Editing a 66-residue minibinder against a staphylococcal AraC effector-binding domain-containing protein

The target is the AraC effector-binding domain-containing protein from Staphylococcus, and the chain used here may be one domain of it.

Target sequence: MNYRVEEKVSFIVSGYIREYASGQEAQENIYRFWLDFNEYNNGQYLMGLKNNQLDGLVGLCIPRQSGAMDYLIGVSVNKAINGCETIELPVTKYIVFDAVGKMPESIHRAMKEIHQQVLPKLDITLKNAPFFELYHSGDTEDDNYVTELWFPIE

Starting binder sequence: MKPVEEFTPEEKRIKKAVNKIRAILVKLIDIYAQRHGLTDEEVDELKDFAVEITEELLEYLLEQNQ

Here is the predicted structure of the unmutated complex.
């Protein structure tokens, strides 16, 4: 699996948030959040408000010290969108992976390979901080669709 | 405003329609901005007004449906 390292300045993401009791609960229920999000045409709306910091919809995983996981679906923006929740992401480096293929199986395969095979070979420490999926425009059912997976690193 | 999980079918239709109107307004603002050379700050301000007004519209329509 190929990867790149990017440095990002501080930026904000506005969107809709759901809270989950654990990472496992989040993993099992995030698909329902996406279904609801899409049902209300939120993507068409939010994409019109995005800036150029990230080119797409953002699925932001926010780990909590309690073991809870919050998840925000949104876009990068210059200022908070009224009626949305907003999260600020600090200046940091990211390791970025491409998950190729039809969703959601492509992400599940990529996450497994990243954690079991790729990261153990690298002298890299992941930050305990928000990490995200970036969904560009296109058909997520396409076998050639690429989802970007962004992990903050030390 | 109550969680969207608790929306009736009619409230869901209202939310979808308002979000469609929002998408159209944002697109019209972009077209106008390109044609007239508005700054990014001016575009952001117009989009803020559109968001604020359509939030008020959504709240009004949901209240009328109660």
């Amino acid at each position: 699996m190929n990867y790149r390292v990017e440095e990002k300045v501080s930026f904000i993401v506005s969107g809709y948030i759901r809270e989950y009791a654990s990472g496992q609960e989040a993993q099992e229920n995030i698909y329902r959040f996406w279904l609801d999000f899409n049902e209300y045409n939120n993507g068409q709306y939010l994409m019109g408000l995005k800036n150029n910091q990230l080119d797409g919809l953002v699925g932001l995983c926010i780990p909590r010290q309690s073991g809870a996981m919050d998840y925000l679906i949104g876009v990068s923006v210059n200022k908070a969108i009224n009626g949305c929740e907003t999260i600020e992401l600090p200046v940091t480096k990211y390791i970025v992976f491409d998950a190729v293929g039809k969703m959601p199986e492509s992400i599940h395969r990529a996450m497994k390979e990243i954690h079991q095979q790729v990261l153990p070979k690298l002298d890299i420490t992941l930050k305990n901080a928000p990490f995200f999926e970036l969904y560009h425009s296109g058909d997520t059912e396409d076998d050639n669709y690429v989802t970007e997976l962004w992990f903050p690193i030390e | 405003m109550k969680p969207v999980e608790e929306f009736t079918p009619e409230e869901k239709r209202i939310k979808k329609a308002v979000n469609k109107i929002r998408a159209i307004l944002v697109k019209l603002i972009d077209i106008y901005a390109q044609r007239h050379g508005l700054t990014d700050e001016e575009v952001d301000e117009l989009k803020d007004f559109a968001v604020e007004i359509t939030e008020e519209l959504l709240e009004y329509l949901l209240e009328q449906n109660q």

The structures and the changes in binding described here all come from computation, by a model that judges predicted interfaces; none of them has been measured.

After K15F/A23R, the binder is predicted to hold on to the target far more loosely than the starting design does, so the starting design remains the current lead. Both positions are on the binder's first helix. In the lead, Lys15 lies against the target's Tyr40 and Ala23 against its Gln44. The model does not place either new side chain reliably, so the new contacts cannot be read. Phe15 has no polar group, and Arg23 puts bulk and charge where Ala was small; either may be the trouble, and the pair does not say which.

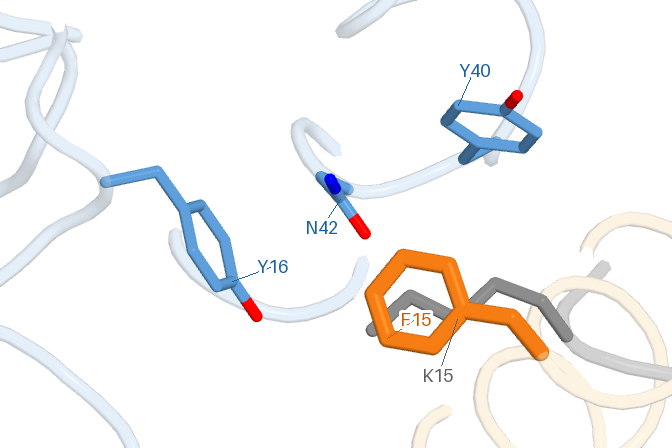
Close-up of K15F, with the old side chain in gray, the new one in orange and the target's Tyr16, Tyr40 and Asn42 in blue. Throughout, dashed lines are the polar contacts of just the one model drawn; the description keeps to bonds found in a majority of the models.

In silico, the K12L variant's affinity declines relative to the current lead, which stays as it was. Position 12 is near the start of helix 1, where Lys12 rests against the target's Tyr40. Leu12 still does so. What disappears is elsewhere: the binder's Asp48, on helix 2, no longer packs against the target's Lys79. Leu also gives up the positive charge of Lys, which may matter at this polar edge, but the contacts at position 12 itself do not explain the drop.

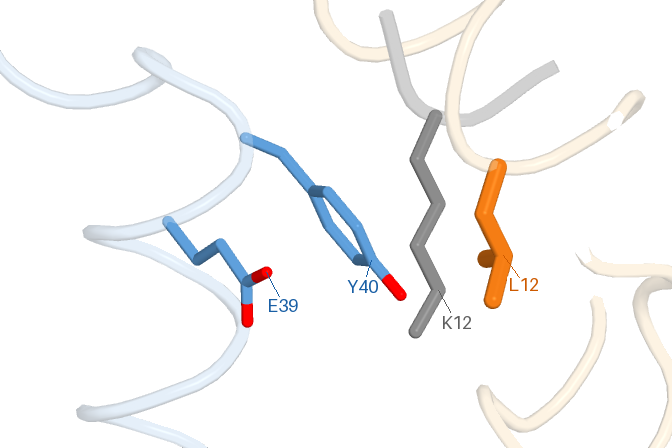
Close-up of K12L beside the target's Glu39 and Tyr40.

Basically, V4A/D48N pushes predicted binding nowhere, and the lead is unchanged. Val4, in the loop before helix 1, touches the target's Tyr40; the smaller Ala4 has no lasting contact. On helix 2, Asp48 forms a salt bridge with the target's Lys79, while Asn48 has no charge to do so and only grazes Lys79, Ala80, Ile81 and Asn82. The binder's Val51 also loses Asn82. In return, Lys16 gains contact with the target's Asn41, and Asn19 with its Tyr45. These gains may offset the losses.

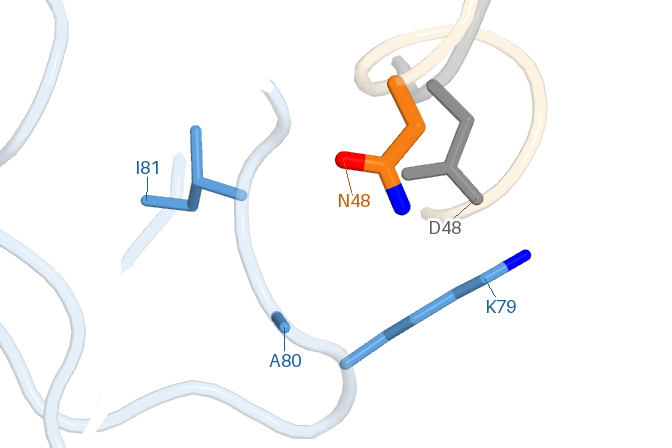
Close-up of D48N beside the target's Lys79, Ala80 and Ile81.

The V4I/V51S variant of this binder is predicted to bind the target more tightly than the current lead, and it becomes the new lead. Ile4 keeps the loop's contact with the target's Tyr40. On helix 2, Val51 packs against Tyr45, Leu49 and Asn82, whereas Ser51 makes only light contact with Tyr45 and Asn82. Around them, the binder's Arg22 gains a hydrogen bond to Tyr45 and Asp48 gains one to Asn82. A small, polar Ser may suit these polar neighbors better than Val, though the two edits arrive together and neither can be credited alone.

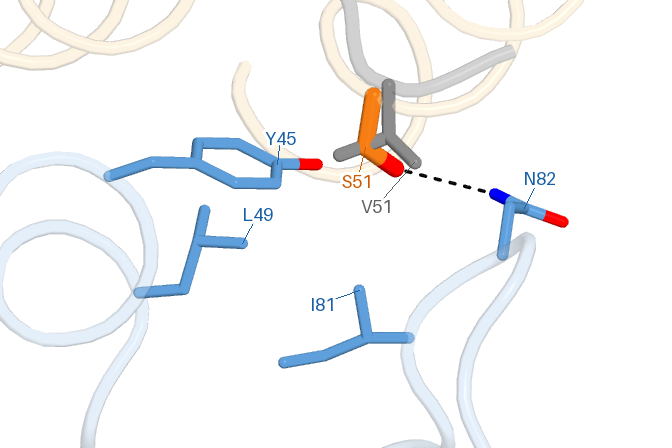
Close-up of V51S beside the target's Tyr45, Leu49, Ile81 and Asn82.

After K16W, the binder is predicted to hold on to the target more loosely than the current lead does, and the edit is dropped. Lys16, on helix 1, sits against the target's Tyr40. Trp16 appears to do more: it keeps Tyr40, adds Asn41 and forms a hydrogen bond to the backbone of Glu39. More contact does not bring better predicted binding here. One likely cost is the positive charge of Lys, which suits a site beside the acidic Glu39 and which Trp lacks.

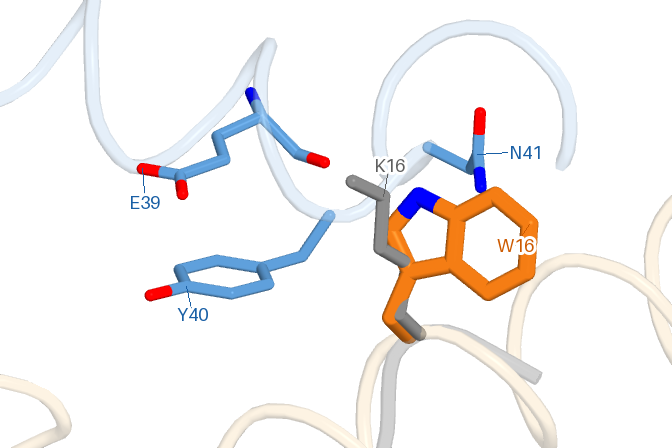
Close-up of K16W beside the target's Glu39, Tyr40 and Asn41.

In silico, the D44I variant's affinity is on par with that of the current lead, which is kept. Asp44 is on helix 2 and forms a hydrogen bond with the target's Asn78. Ile44 cannot make that bond, but it packs against the same residue. The packing may make up for the lost hydrogen bond, which would mean that this position does not depend on its charge.

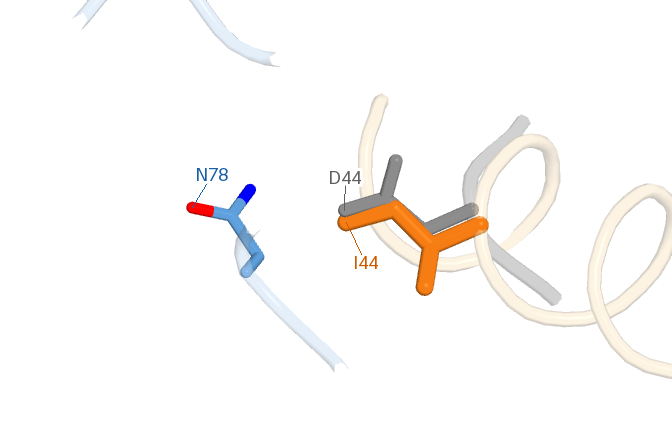
Close-up of D44I beside the target's Asn78.

Basically, K15Y pushes predicted binding upward, and by a large margin; Tyr15 is carried forward in the new lead. Lys15 lies against the target's Tyr40. Tyr15 keeps that contact and adds a hydrogen bond to the target's Asn42. Two other bonds go: the one from the binder's Asn19 to Asn42, and the one from its Arg22 to Tyr45. Tyr combines an aromatic ring with a polar hydroxyl, a mix that probably suits a patch made of Tyr40 and Asn42. As the only edit in this variant, it can be credited with the gain.

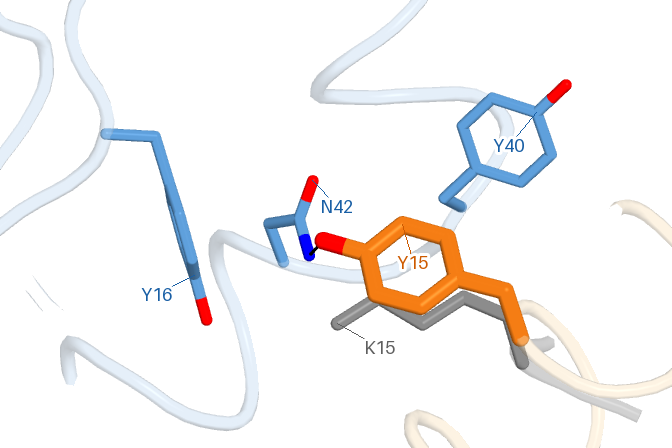
Close-up of K15Y beside the target's Tyr16, Tyr40 and Asn42.

The I14E variant of this binder is predicted to bind the target less tightly than the current lead, so Ile14 stays. This helix 1 residue has no lasting contact with the target, and neither does Glu14. The interface therefore does not explain the result. Ile is greasy and Glu is charged, so the edit may instead disturb packing within the binder itself.

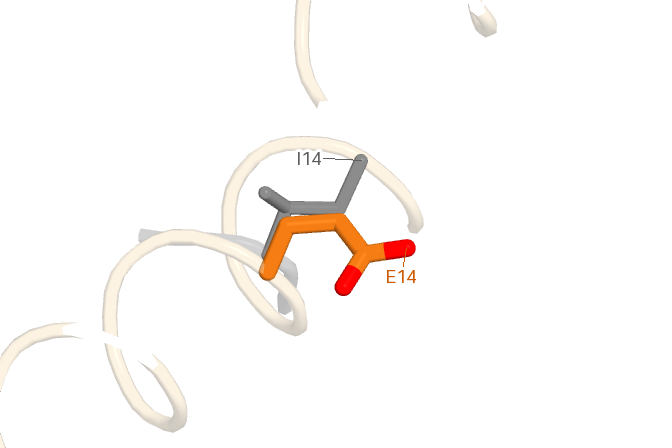
Close-up of I14E, with no target residue near enough to be drawn.

After R22M/D44E, the binder is predicted to hold on to the target far more loosely than the current lead does, and neither edit is kept. In the lead, Arg22 on helix 1 forms a hydrogen bond to the target's Tyr16 and lies against Tyr45, while Asp44 on helix 2 only lightly touches Asn78. The model gives no dependable position for either new side chain. Met lacks the broad, charged end of Arg, which may be what the two tyrosines favor, but D44E comes along with it and the blame cannot be divided.

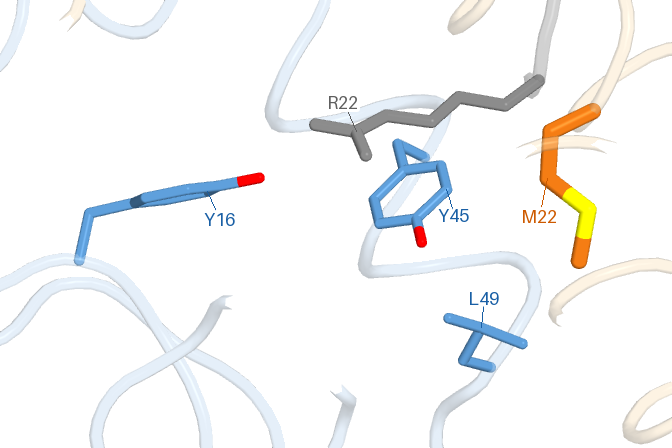
Close-up of R22M beside the target's Tyr16, Tyr45 and Leu49.

In silico, the R22Y/E55L variant's affinity declines sharply relative to the current lead, which stands. Arg22 again loses its place between Tyr16 and Tyr45 of the target. On helix 2, Glu55 sits against the target's Asn82 and Gly83. Neither Tyr22 nor Leu55 is placed reliably. Tyr brings an aromatic ring and a hydroxyl to position 22 but not the charge of Arg, and that may count against it; the change at position 55 could also contribute.

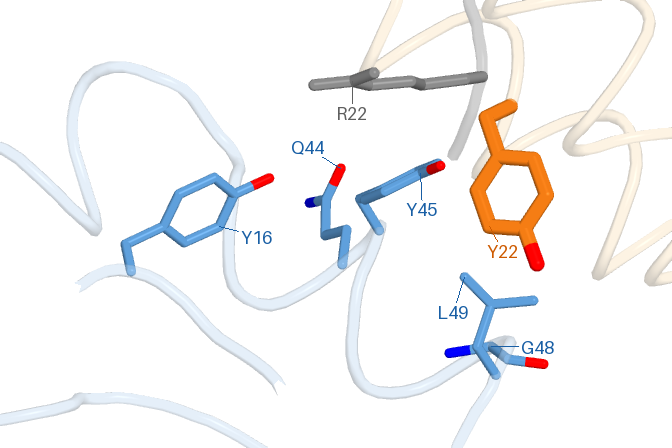
Close-up of R22Y beside the target's Tyr16, Gln44, Tyr45, Gly48 and Leu49.

Basically, D30S pushes predicted binding nowhere, and the lead keeps Asp30. This residue, further along helix 1, makes only slight contact with the target's Gly48, and Ser30 does the same. Gly has no side chain for either residue to engage, so the exchange of a charged group for a small polar one probably has little to act on.

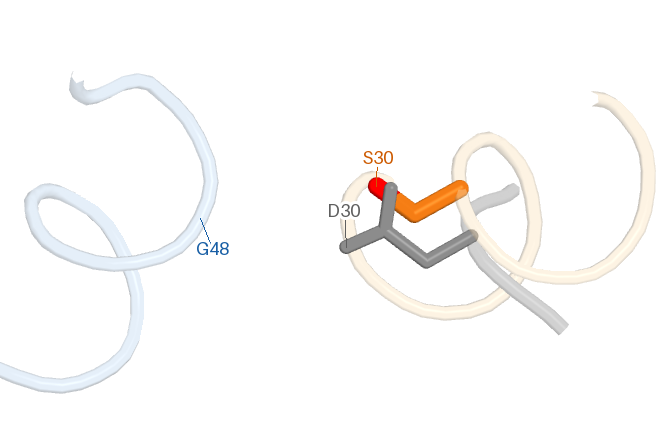
Close-up of D30S beside the target's Gly48.

The N19Q/T54V variant of this binder is predicted to bind the target far less tightly than the current lead, and both edits are dropped. Asn19, on helix 1, forms a hydrogen bond to the backbone of the target's Tyr40. The longer Gln19 loses that bond, although it makes new ones to Tyr16 and Asn42 and packs against Tyr40. On helix 2, Thr54 lightly touches Tyr45, and Val54 has no lasting contact. The new bonds at position 19 apparently do not make up for the backbone bond, though T54V may share in the loss.

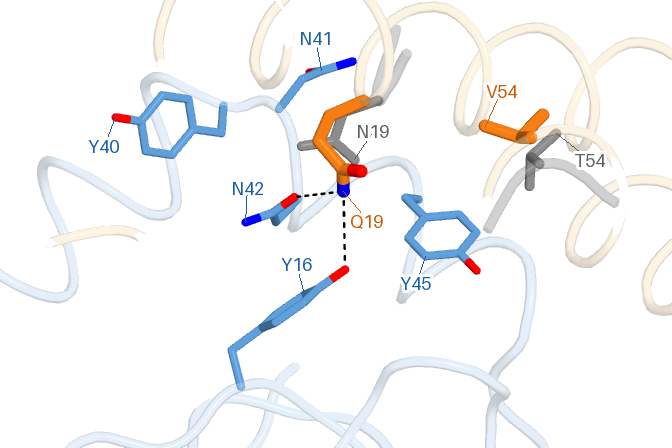
Close-up of N19Q/T54V beside the target's Tyr16, Tyr40, Asn41, Asn42 and Tyr45.

After K16E/E55D, the binder is predicted to hold on to the target far more loosely than the current lead does, so the lead is unchanged. Glu16 still rests against the target's Tyr40, as Lys16 does. Asp55 seems well engaged, with hydrogen bonds to Asn82 and to the backbone of Gly83, and the binder's Glu52 also gains contact with Asn82. The contacts thus improve on helix 2 while the prediction falls. Reversing the charge at position 16, near the acidic Glu39, is a plausible cause, but the pair does not prove it.

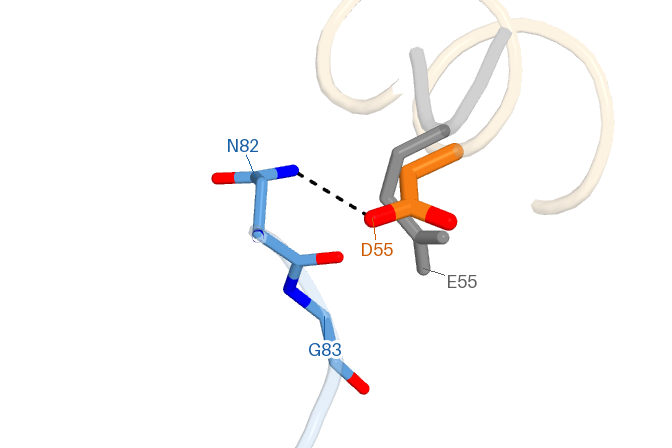
Close-up of E55D beside the target's Asn82 and Gly83.

In silico, the N19I/R22L variant's affinity declines sharply relative to the current lead, and neither edit is carried forward. The lead has Asn19 bonded to the backbone of the target's Tyr40, and Arg22 bonded to Tyr16 and lying against Tyr45. The positions of Ile19 and Leu22 are too uncertain to interpret. Both are greasy side chains that cannot form side-chain hydrogen bonds, which is a likely handicap here, but their effects cannot be separated.

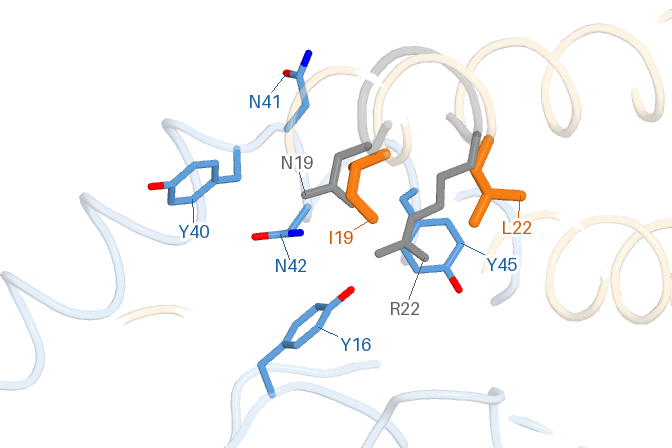
Close-up of N19I/R22L beside the target's Tyr16, Tyr40, Asn41, Asn42 and Tyr45.

Basically, K16M/N19L pushes predicted binding downward, and far, so Lys16 and Asn19 remain. In the lead, Lys16 lies against the target's Tyr40 and Asn19 bonds to that residue's backbone. Neither Met16 nor Leu19 settles into a position the model trusts. The variant removes a positive charge and a polar group from neighboring turns of helix 1, and the loss of either or both may be responsible.

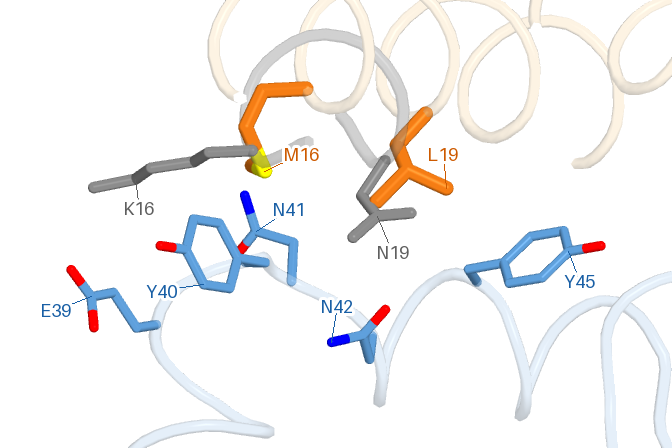
Close-up of K16M/N19L beside the target's Glu39, Tyr40, Asn41, Asn42 and Tyr45.

The I4V/A23V variant of this binder is predicted to bind the target more tightly than the current lead, and it takes over as the lead. Val4 returns to the residue of the starting design and keeps contact with the target's Tyr40. Val23, on helix 1, touches Gln44 and Tyr45, just as Ala23 does. The binder's Val26 loses its contact with Leu49. The list of contacts therefore does not explain the gain. Val is larger and greasier than Ala and may fill the space by Tyr45 better, but I4V is present too.

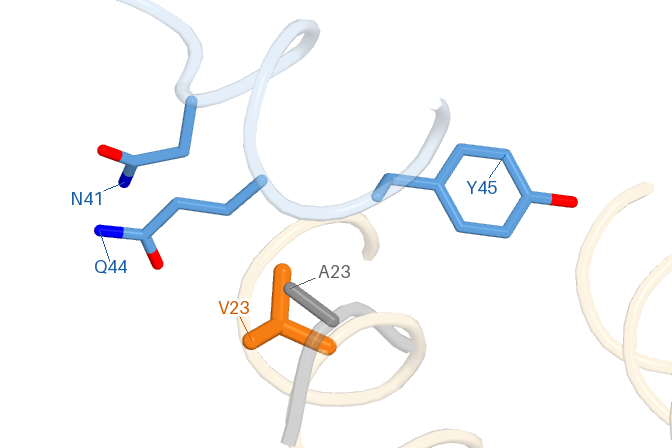
Close-up of A23V beside the target's Asn41, Gln44 and Tyr45.

After Y15F/E52V, the binder is predicted to hold on to the target more loosely than the current lead does, and Tyr15 and Glu52 stay. Phe15 keeps the contact with the target's Tyr40 but, having no hydroxyl, loses the hydrogen bond to Asn42, which the binder's Asn19 picks up instead. On helix 2, Val52 packs against Asn82, which Glu52 only lightly touches. Meanwhile Asp48 loses both its side-chain and its backbone hydrogen bonds to Asn82, and Ser51 loses its own bond there. Fewer polar links probably weaken the variant, and both edits may play a part.

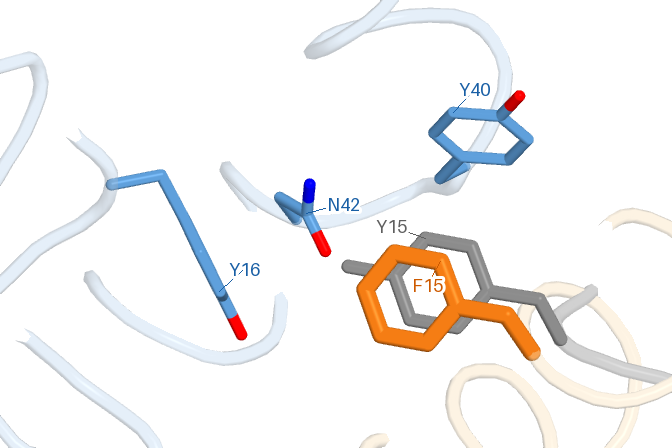
Close-up of Y15F beside the target's Tyr16, Tyr40 and Asn42.

In silico, the R22K/D44F variant's affinity declines sharply relative to the current lead, which is kept. Lys22 still lies against the target's Tyr45. Phe44 gives up the hydrogen bond to Asn78 and packs against Leu49, Lys79 and Ile81. Nearby, Asp48 loses its salt bridge with Lys79 and its backbone bond to Asn82, though its side chain now bonds to the backbone of Asn82, and Ser51 gains contact and a hydrogen bond with Tyr45. The bulky Phe may disrupt the Asp48–Lys79 pairing, but R22K could also contribute.

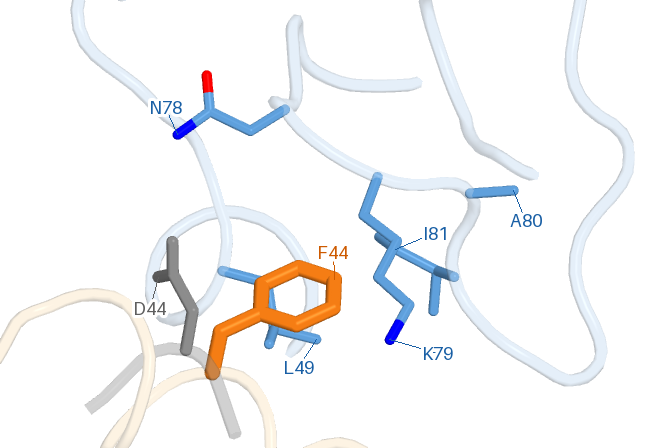
Close-up of D44F beside the target's Leu49, Asn78, Lys79, Ala80 and Ile81.

Basically, E52Q pushes predicted binding nowhere, and the lead keeps Glu52. On helix 2, both Glu52 and Gln52 make only slight contact with the target's Asn82. The two side chains are close in size and differ mainly in charge, so charge probably matters little at this spot.

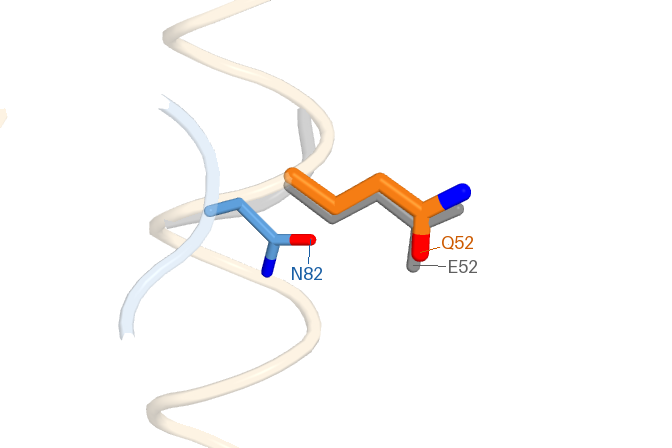
Close-up of E52Q beside the target's Asn82.

The best design overall is the lead set by I4V/A23V. It differs from the starting design by K15Y, A23V and V51S, with position 4 back to Val, and it is predicted to bind far more tightly than the start.

Final binder sequence: MKPVEEFTPEEKRIYKAVNKIRVILVKLIDIYAQRHGLTDEEVDELKDFASEITEELLEYLLEQNQ

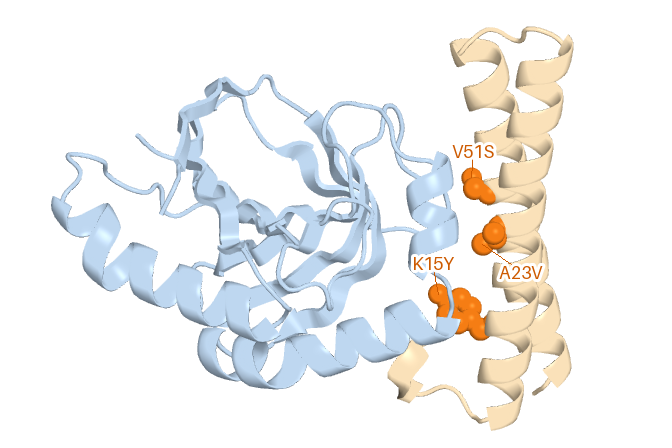
The whole final complex, with the target in pale blue, the binder in pale orange and the side chains that differ from the start shown as orange spheres.

For this target, the predictions favor a first helix that meets Tyr40, Asn42 and Tyr45 with side chains that are partly polar. Position 15 gives the clearest lesson: Tyr, tested alone, brings a large predicted gain, touching Tyr40 and bonding to Asn42, while Phe falls short in both pairs that include it. Position 16 favors Lys, which forms a salt bridge with Glu39 in the final model. Trp alone lowers predicted binding, and the pairs containing Glu or Met fare much worse. Position 19 favors Asn, bonded to the backbone of Tyr40; Gln, Ile and Leu all appear in variants that fall far behind. Position 22 favors Arg against Tyr45, since Met, Tyr, Leu and even Lys all come with large losses. Every edit at 19 and 22 was paired, however, so the case there rests on repetition rather than on isolation.

Other positions call for a lighter touch. Lys12 is better kept than changed to Leu, and Ile14 is better left greasy although it does not touch the target. Small side chains, Val at 23 and Ser at 51, belong to the variants that gain, but each arrived with a change at position 4, so their own shares are unknown. On helix 2, Asp48 engages Lys79 and Asn82 in the final model, yet D48N with V4A costs nothing in the prediction, so that salt bridge may help without being essential. Position 44 accepts Asp or Ile, while the pair containing Phe does badly. Positions 30 and 52 tolerate the single polar swaps tried.

What to avoid, on these predictions, is replacing the polar or charged residues at 16, 19 and 22 with greasy ones, reversing the charge beside Glu39, and taking a longer list of contacts as a sign of tighter binding.